# Mutating a minibinder against a YCII-related domain-containing protein

Our target is a YCII-related domain-containing protein from Cyanophyceae.

Here is its sequence: MTVDWGLLTGRQGDKGKHQLPNTKHPTPKDKYQMPKYVLLGSYCEDVLEKRAPYRQAHLDGLAKQKESGVLITIGPTKDVTKVFGIYEADDEATVRQLIENDPYWQNGIWTEYSIQEWIQAI

And here is the minibinder we start from: LRELSEEERAEMFRGMKLMREDTEQKMAATTDPAARAKIMEAYRNNMRQFLDYFLLGPEAAKF

Nothing here comes from measurement: every structure and every outcome is a computed prediction.

## Trial 1: Phe50Ala and Lys62Leu

The binder with Phe50Ala and Lys62Leu is predicted to be a far weaker hit than the incumbent, our best design so far, which for now is the starting sequence. Phe50, on the binder's second helix, lies against the target's Leu48, Glu49 and Ala52. Lys62, in the binder's terminal loop, hydrogen-bonds through its backbone to the target's Arg55. With both replaced, the binder cannot be placed reliably. Losing the aromatic ring is an obvious suspect, but this pair cannot tell us which mutation matters. We keep neither.

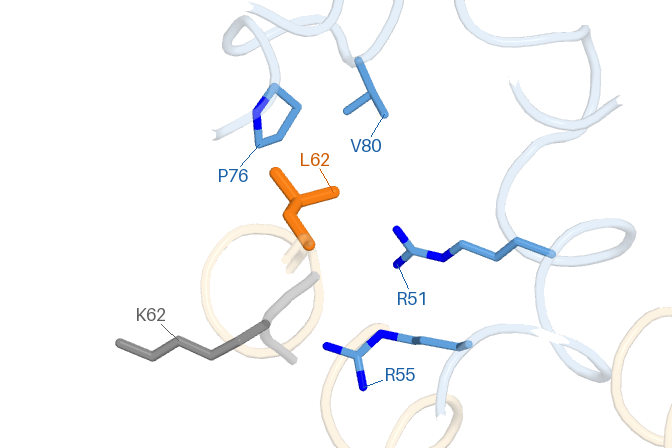
Lys62Leu with the target's Arg51, Arg55, Pro76 and Val80; in the close-ups, the old side chain is gray, the new one orange and the target's residues blue. In every panel, a dashed line is a polar contact in that particular model; only those that persist from model to model count as bonds in the text.

## Trial 2: Asn45Gln and Lys62Asp

Asn45Gln with Lys62Asp: a worse binder, by prediction. Asn45, on the binder's second helix, rests against the target's Gln56, and glutamine lengthens it by one carbon. Aspartate at 62 puts a negative charge near the target's Arg55, which sounds attractive. Yet no dependable arrangement of the complex emerges, so we cannot say what either new side chain does. The incumbent stays.

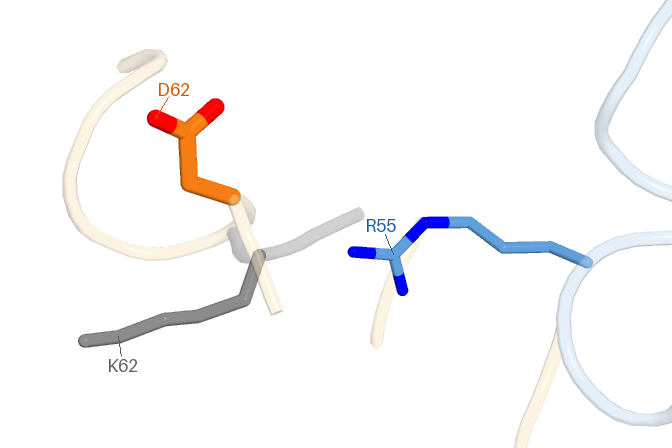
Lys62Asp with the target's Arg55.

## Trial 3: Lys62Leu

When Lys62Leu is introduced alone, the modelled complex is much weaker, and its geometry is again uncertain. So this mutation is damaging even with the binder's Phe50 intact. The contacts do not explain why, since leucine could offer the target's Arg55 the same backbone hydrogen bond. Perhaps lysine helps the loop adopt a suitable shape. We leave it in place.

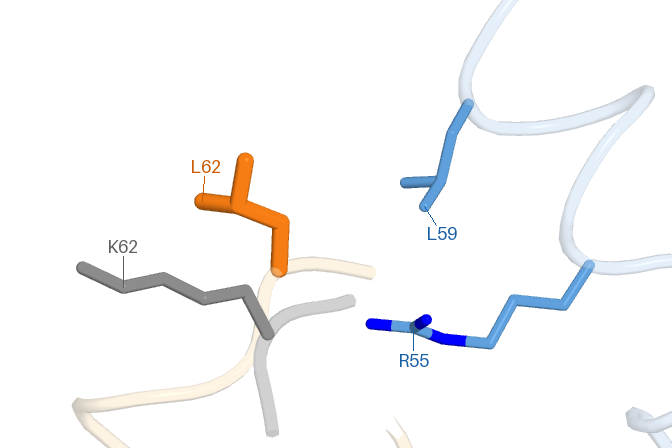
Lys62Leu with the target's Arg55 and Leu59.

## Trial 4: Asp22Val

The Asp22Val variant is predicted to be a far stronger binder than the incumbent. Aspartate, on the binder's first helix, sits against the target's Pro53. Valine keeps that contact and adds the target's Tyr54, while the binder's Leu18 now also reaches Pro53. A carboxylate is costly to pull out of water and press against a nonpolar ring, so a compact hydrophobic side chain probably suits this patch much better. We carry Val22 forward in the new incumbent.

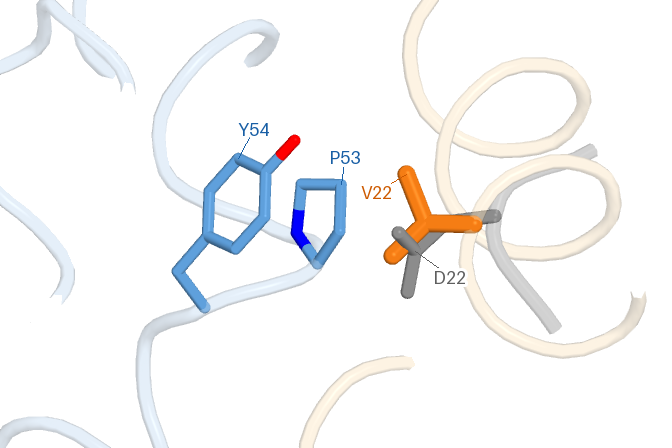
Asp22Val with the target's Pro53 and Tyr54.

## Trial 5: Asn46Val and Phe63Gln

For the variant with Asn46Val and Phe63Gln, predicted binding deteriorates sharply. Asn46, on the binder's second helix, hydrogen-bonds to the target backbone at Ala52, Pro53 and Gln56, which a valine side chain cannot do. Phe63, the binder's last residue, leans on the target's Arg51 and Pro76, and glutamine removes its ring. Either loss could explain why the variant finds no convincing position, and we set both mutations aside.

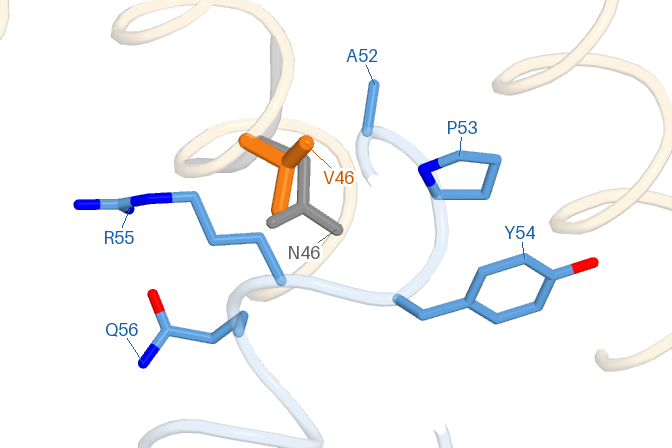
Asn46Val, with the variant laid onto the earlier design's pose, beside the target's Ala52, Pro53, Tyr54, Arg55 and Gln56.

## Trial 6: Gly15Glu and Gln49Asp

The binder with Gly15Glu and Gln49Asp is computed to be a much weaker hit than the incumbent. Gly15, on the binder's first helix, only grazes the target's Glu49, and glutamate would bring both bulk and a like charge there. Gln49, on the binder's second helix, lies along the target's Arg55, and aspartate may be too short to do the same. Without a trustworthy model of the complex, these remain guesses. Neither mutation goes forward.

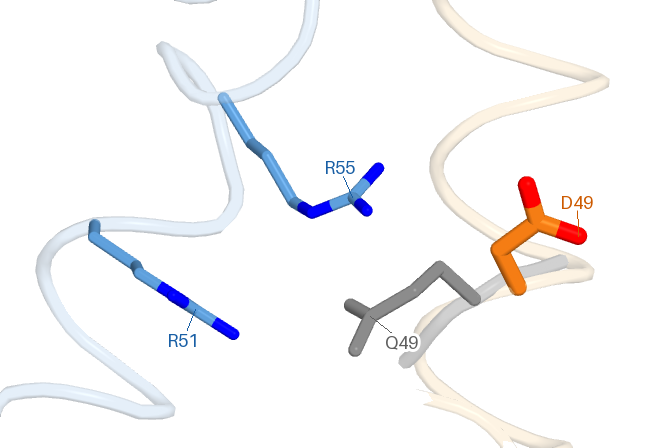
Gln49Asp, with the variant laid onto the earlier design's pose, beside the target's Arg51 and Arg55.

## Trial 7: Met19Phe and Tyr53Phe

Met19Phe with Tyr53Phe: a far worse binder in the prediction. The binder's Met19 fits against the target's Ala52 and Pro53, and the binder's Tyr53 against the target's Leu48. One mutation trades a flexible chain for a rigid ring, and the other removes a hydroxyl. Crowding at 19 is plausible, but the variant has no settled placement and neither mutation is tested alone. The incumbent holds.

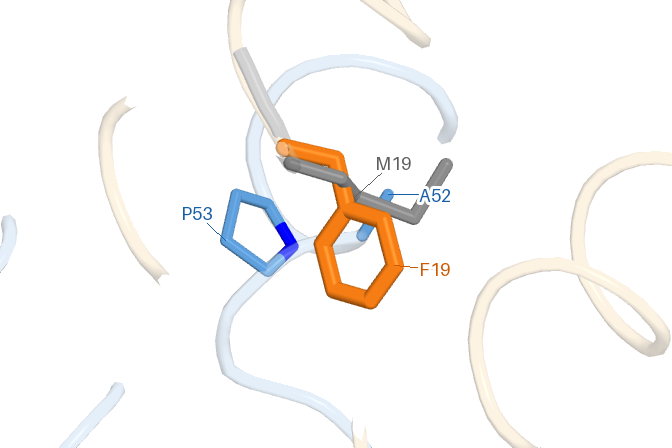
Met19Phe, with the variant laid onto the earlier design's pose, beside the target's Ala52 and Pro53.

## Trial 8: Phe50Asn

When Phe50Asn is introduced, the predicted complex is weaker. Where the ring covers the target's Leu48, Glu49 and Ala52, the small polar asparagine only brushes Leu48 and Ala52. The effect spreads: the binder's Asn46 loses its packing and hydrogen bond with the target's Ala52, and the binder's Glu11 shifts its packing from the target's Glu49 to Leu48. The ring seems both to bury nonpolar surface and to steady its neighbours, and we keep it.

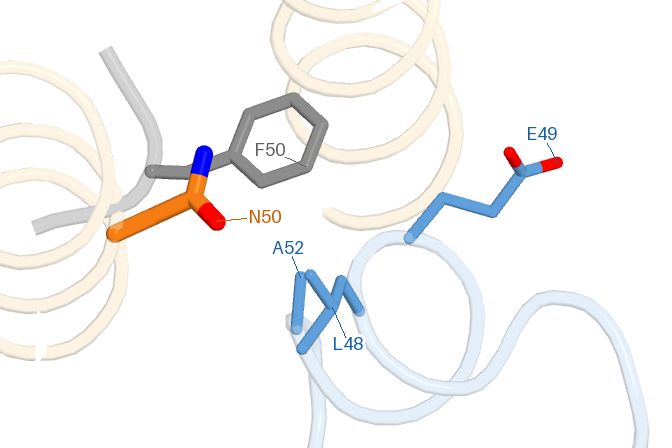
Phe50Asn with the target's Leu48, Glu49 and Ala52.

## Trial 9: Asn46Ser and Phe50Leu

The variant with Asn46Ser and Phe50Leu is expected to be a much weaker binder than the incumbent. Serine can still hydrogen-bond, but may fall short of the target backbone that asparagine reaches. Leucine is still hydrophobic, but offers less surface to the target's Leu48 and Ala52. We get no reliable structure to divide the blame, though preserving each residue's general character is evidently not enough. We drop both.

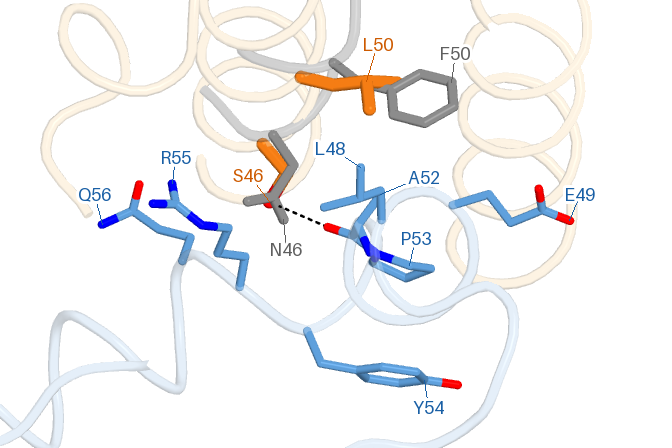
Asn46Ser and Phe50Leu with the target's Leu48, Glu49 and Ala52 through Gln56.

## Trial 10: Met19Ile

For the Met19Ile variant, predicted binding stays about the same. Isoleucine sits on the target's Ala52 and Pro53 just as methionine does, and the binder's Asn46 picks up packing against that proline. This first-helix position appears to accept either medium-sized hydrophobic side chain. With no clear advantage to the change, the incumbent retains methionine.

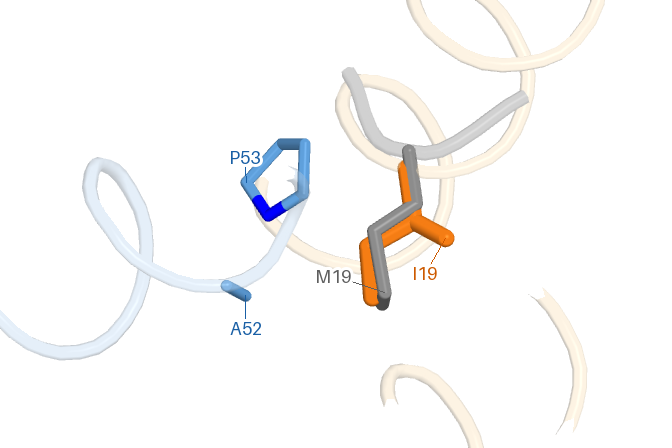
Met19Ile with the target's Ala52 and Pro53.

## Trial 11: Arg14Phe and Gln49Asp

The binder with Arg14Phe and Gln49Asp is modelled as a far weaker hit than the incumbent. Arg14, on the binder's first helix, forms a salt bridge with the target's Glu49, which phenylalanine cannot replace. Aspartate again shortens the side chain facing the target's Arg55. Both variants containing Gln49Asp lack a credible docking arrangement, but each carries another mutation that could be responsible. The incumbent is unchanged.

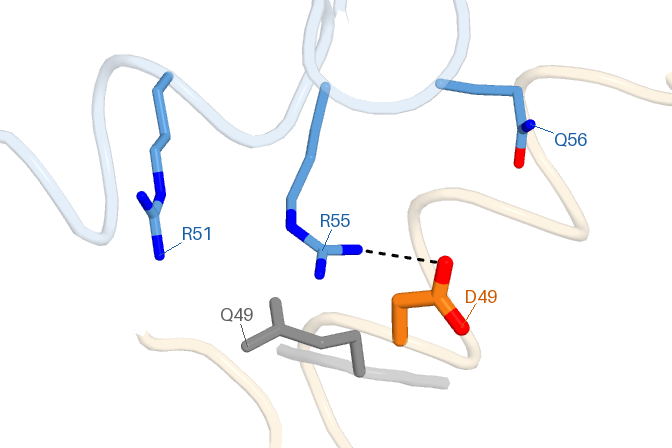
Gln49Asp with the target's Arg51, Arg55 and Gln56.

## Trial 12: Glu11Arg and Ala42Gly

Glu11Arg with Ala42Gly: a better binder, as predicted. On the binder's first helix, Glu11 holds a negative charge close to the target's Glu49, and arginine turns that repulsion into a salt bridge. On the second helix, glycine gives up most of alanine's contact with the target's Gln56.

Elsewhere, the binder's Lys38 gains a salt bridge to the target's Asp60, its Gln49 a hydrogen bond to the target's Arg51, and its Phe63 a contact with the target's Val47. The charge reversal is the easier explanation, but glycine might also let the helix settle differently. Both mutations join Val22 in the new incumbent.

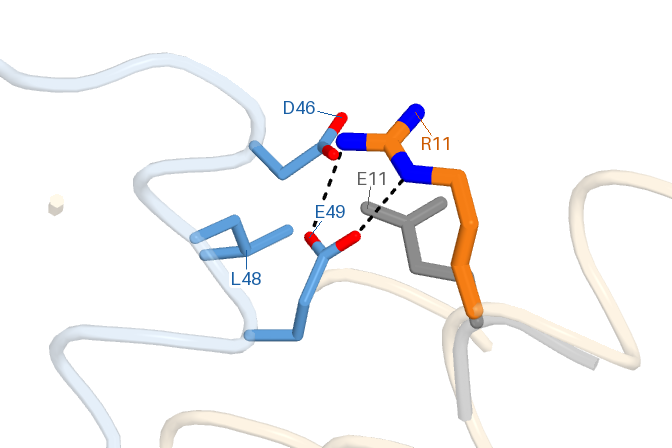
Glu11Arg with the target's Asp46, Leu48 and Glu49.

## Trial 13: Asn45Ala and Gln49Ser

When Asn45Ala and Gln49Ser are introduced, the computed complex is weaker. Alanine still touches the target's Gln56, but cannot make asparagine's hydrogen bond to it. Serine hydrogen-bonds to the target's Arg55, whereas glutamine bonds to Arg51, and the binder's Phe63 loses its backbone bond to Arg55. The rearranged polar network apparently does not repay what is lost, so we keep both amides.

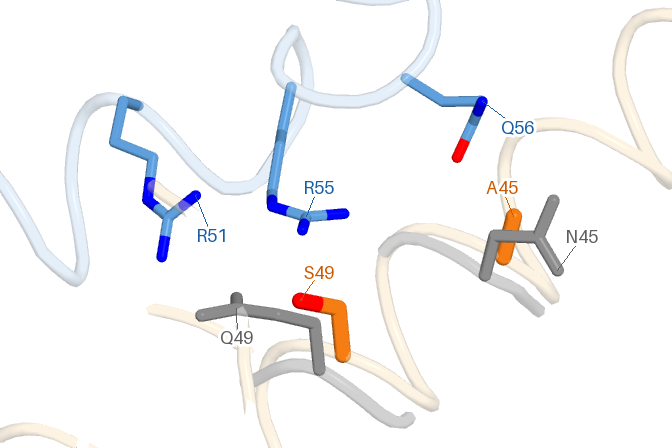
Gln49Ser and Asn45Ala with the target's Arg51, Arg55 and Gln56.

## Trial 14: Gly15Asn

The Gly15Asn variant is predicted to be a far weaker binder than the incumbent. Glycine makes only glancing contact with the target's Glu49, so you might take this for spare room. Yet asparagine leaves the binder without a well-defined position, as did the earlier pair containing glutamate here. A reasonable inference is that the first helix passes too close to the target to fit these side chains. Glycine stays.

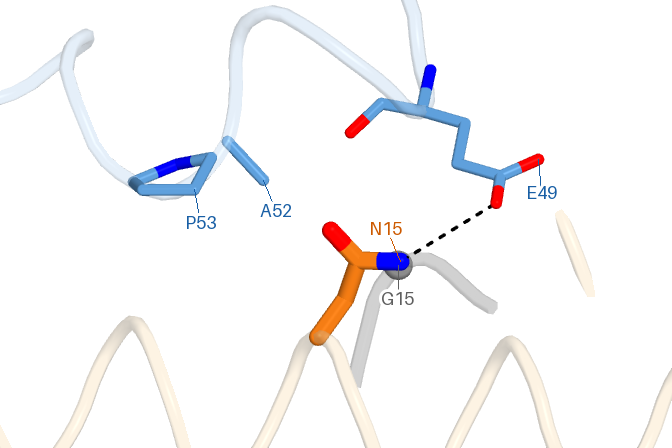
Gly15Asn with the target's Glu49, Ala52 and Pro53.

## Trial 15: Asn45His and Phe63Gln

For the variant with Asn45His and Phe63Gln, binding is expected to deteriorate greatly. The incumbent's Phe63 nestles among the target's Val47, Leu48, Arg51, Pro76 and Val80. Glutamine leaves that largely hydrophobic site and scarcely reaches the target's Arg55. Histidine stays against the target's Gln56 but loses the hydrogen bond, and the links from the binder's Lys38 and Gln49 to the target's Asp60 and Arg51 also go. Losing the ring probably matters, although no trial isolates it. We take neither mutation.

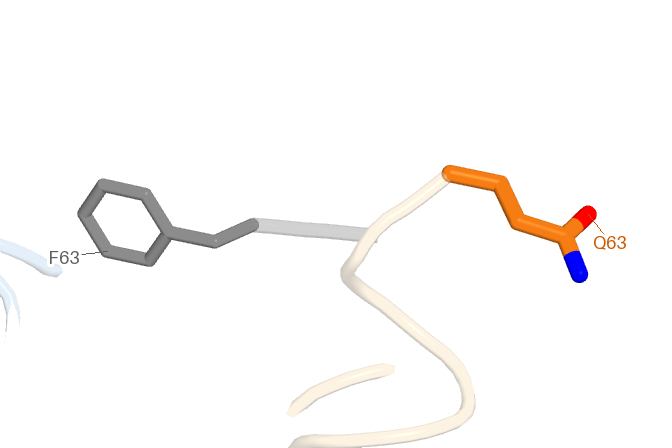
Phe63Gln, with the old binder laid onto the new pose and no target residue close enough to be drawn.

## Trial 16: Met19Ile and Phe50Asn

The binder with Met19Ile and Phe50Asn is a weaker predicted hit than the incumbent. Isoleucine preserves the packing on the target's Ala52 and Pro53, while asparagine hardly meets its Leu48 and Ala52. New contacts appear, including the binder's Phe63 against the target's Leu59, but the binder's Lys38, Asn45 and Asn46 all lose polar interactions. The earlier single mutations point to Phe50Asn as the likelier cause. The incumbent remains.

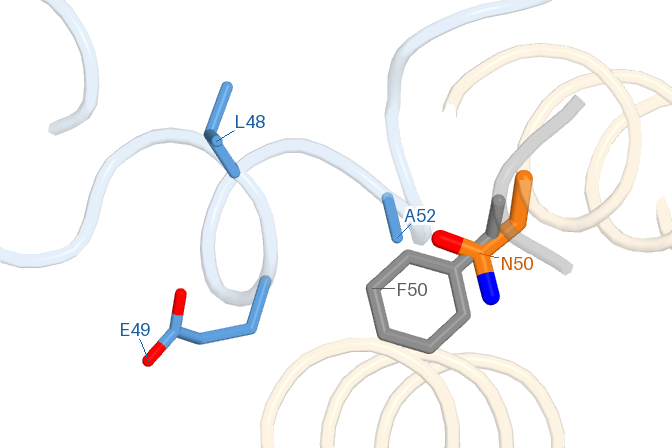
Phe50Asn with the target's Leu48, Glu49 and Ala52.

## Trial 17: Phe50Asn

Phe50Asn alone, now on the incumbent carrying Arg11 and Gly42: a far worse binder in the model. The ring's packing is largely gone, and the binder's Lys38, Asn45 and Asn46 lose their polar links to the target's Asp60, Gln56 and Ala52, respectively. The penalty is larger than on the earlier incumbent or alongside Met19Ile, a difference the contacts do not clearly explain. The direction is consistent, however, and phenylalanine stays.

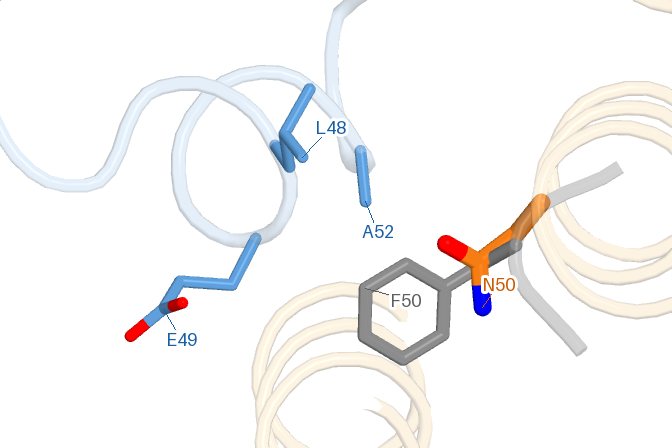
Phe50Asn beside the target's Leu48, Glu49 and Ala52.

## Trial 18: Gln49Ser and Phe50Asn

When Gln49Ser and Phe50Asn are introduced, the modelled complex is much weaker. Both new residues find hydrogen bonds, serine with the target's Arg55 and Gln56, and asparagine with the backbone of the target's Ala52. Meanwhile, the binder's Arg11 and Lys38 lose their salt bridges, and its Val22 parts from the target's Tyr54. New hydrogen bonds seem a poor exchange for the ring and these more distant contacts. We keep the incumbent.

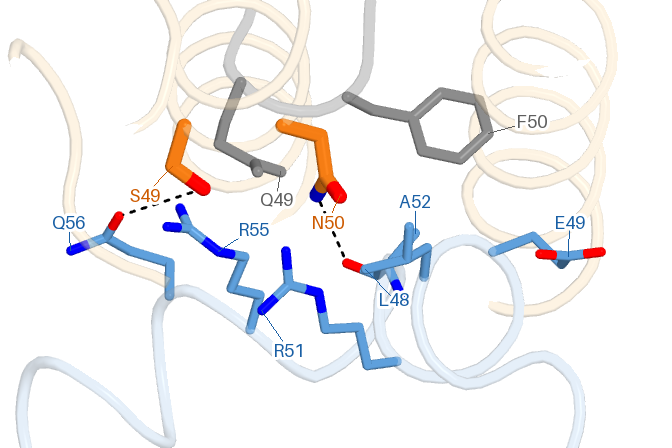
Phe50Asn and Gln49Ser with the target's Leu48, Glu49, Arg51, Ala52, Arg55 and Gln56.

## Trial 19: Asn45Ala

The Asn45Ala variant is computed to be a weaker binder than the incumbent. Alanine keeps contact with the target's Gln56 but gives up the hydrogen bond. The binder's Lys38 also loses its salt bridge to the target's Asp60, and the binder's Gln49 its hydrogen bond to the target's Arg51. So this mutation has a cost even without Gln49Ser, suggesting that the amide helps organize the surrounding polar contacts. We retain asparagine.

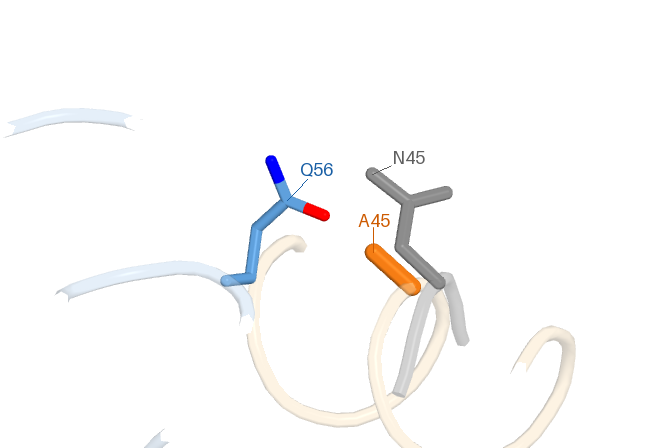
Asn45Ala with the target's Gln56.

## The design with Glu11Arg, Asp22Val and Ala42Gly

The best of the series is the incumbent from trial 12, which is predicted to bind far better than our starting design and has a confidently modelled interface.

Here is its sequence: LRELSEEERARMFRGMKLMREVTEQKMAATTDPAARAKIMEGYRNNMRQFLDYFLLGPEAAKF

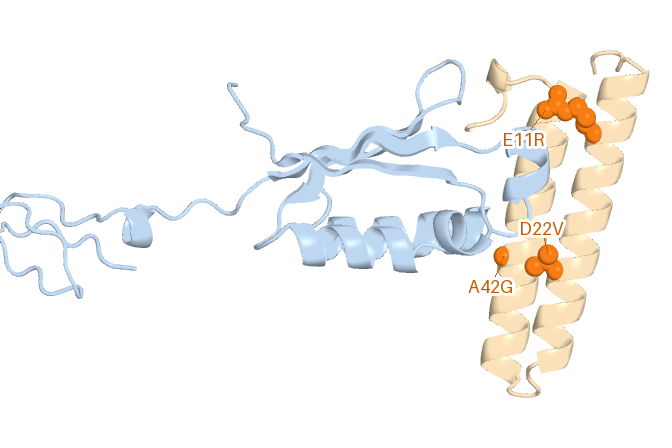
The whole final complex, with the target pale blue, the binder pale orange and the side chains that differ from the start as orange spheres.

So what does this target want from a binder? The predictions favor hydrophobic cover for the target's Leu48, Ala52, Pro53 and Tyr54. On the binder, that means phenylalanine at 50, supported by Tyr53 and Phe54, together with leucine at 18, methionine or isoleucine at 19, and valine at 22. They also favor a ring at binder position 63, facing the target's Val47, Pro76 and Val80, though that evidence comes from paired mutations.

Around this core, the predictions favor amides at binder positions 45, 46 and 49, which bond to the target's Gln56, backbone and Arg51, respectively. The best design also sets Arg11 and Arg14 opposite the target's Glu49, and Lys38 opposite the target's Asp60. Of these polar positions, only 45 is tested alone.

Finally, the predictions favor keeping the binder's Gly15 and Lys62, however modest their contacts look. They argue against aspartate at 22, added bulk at 15, a small polar residue at 50 and, less certainly, a negative charge facing the target's Glu49.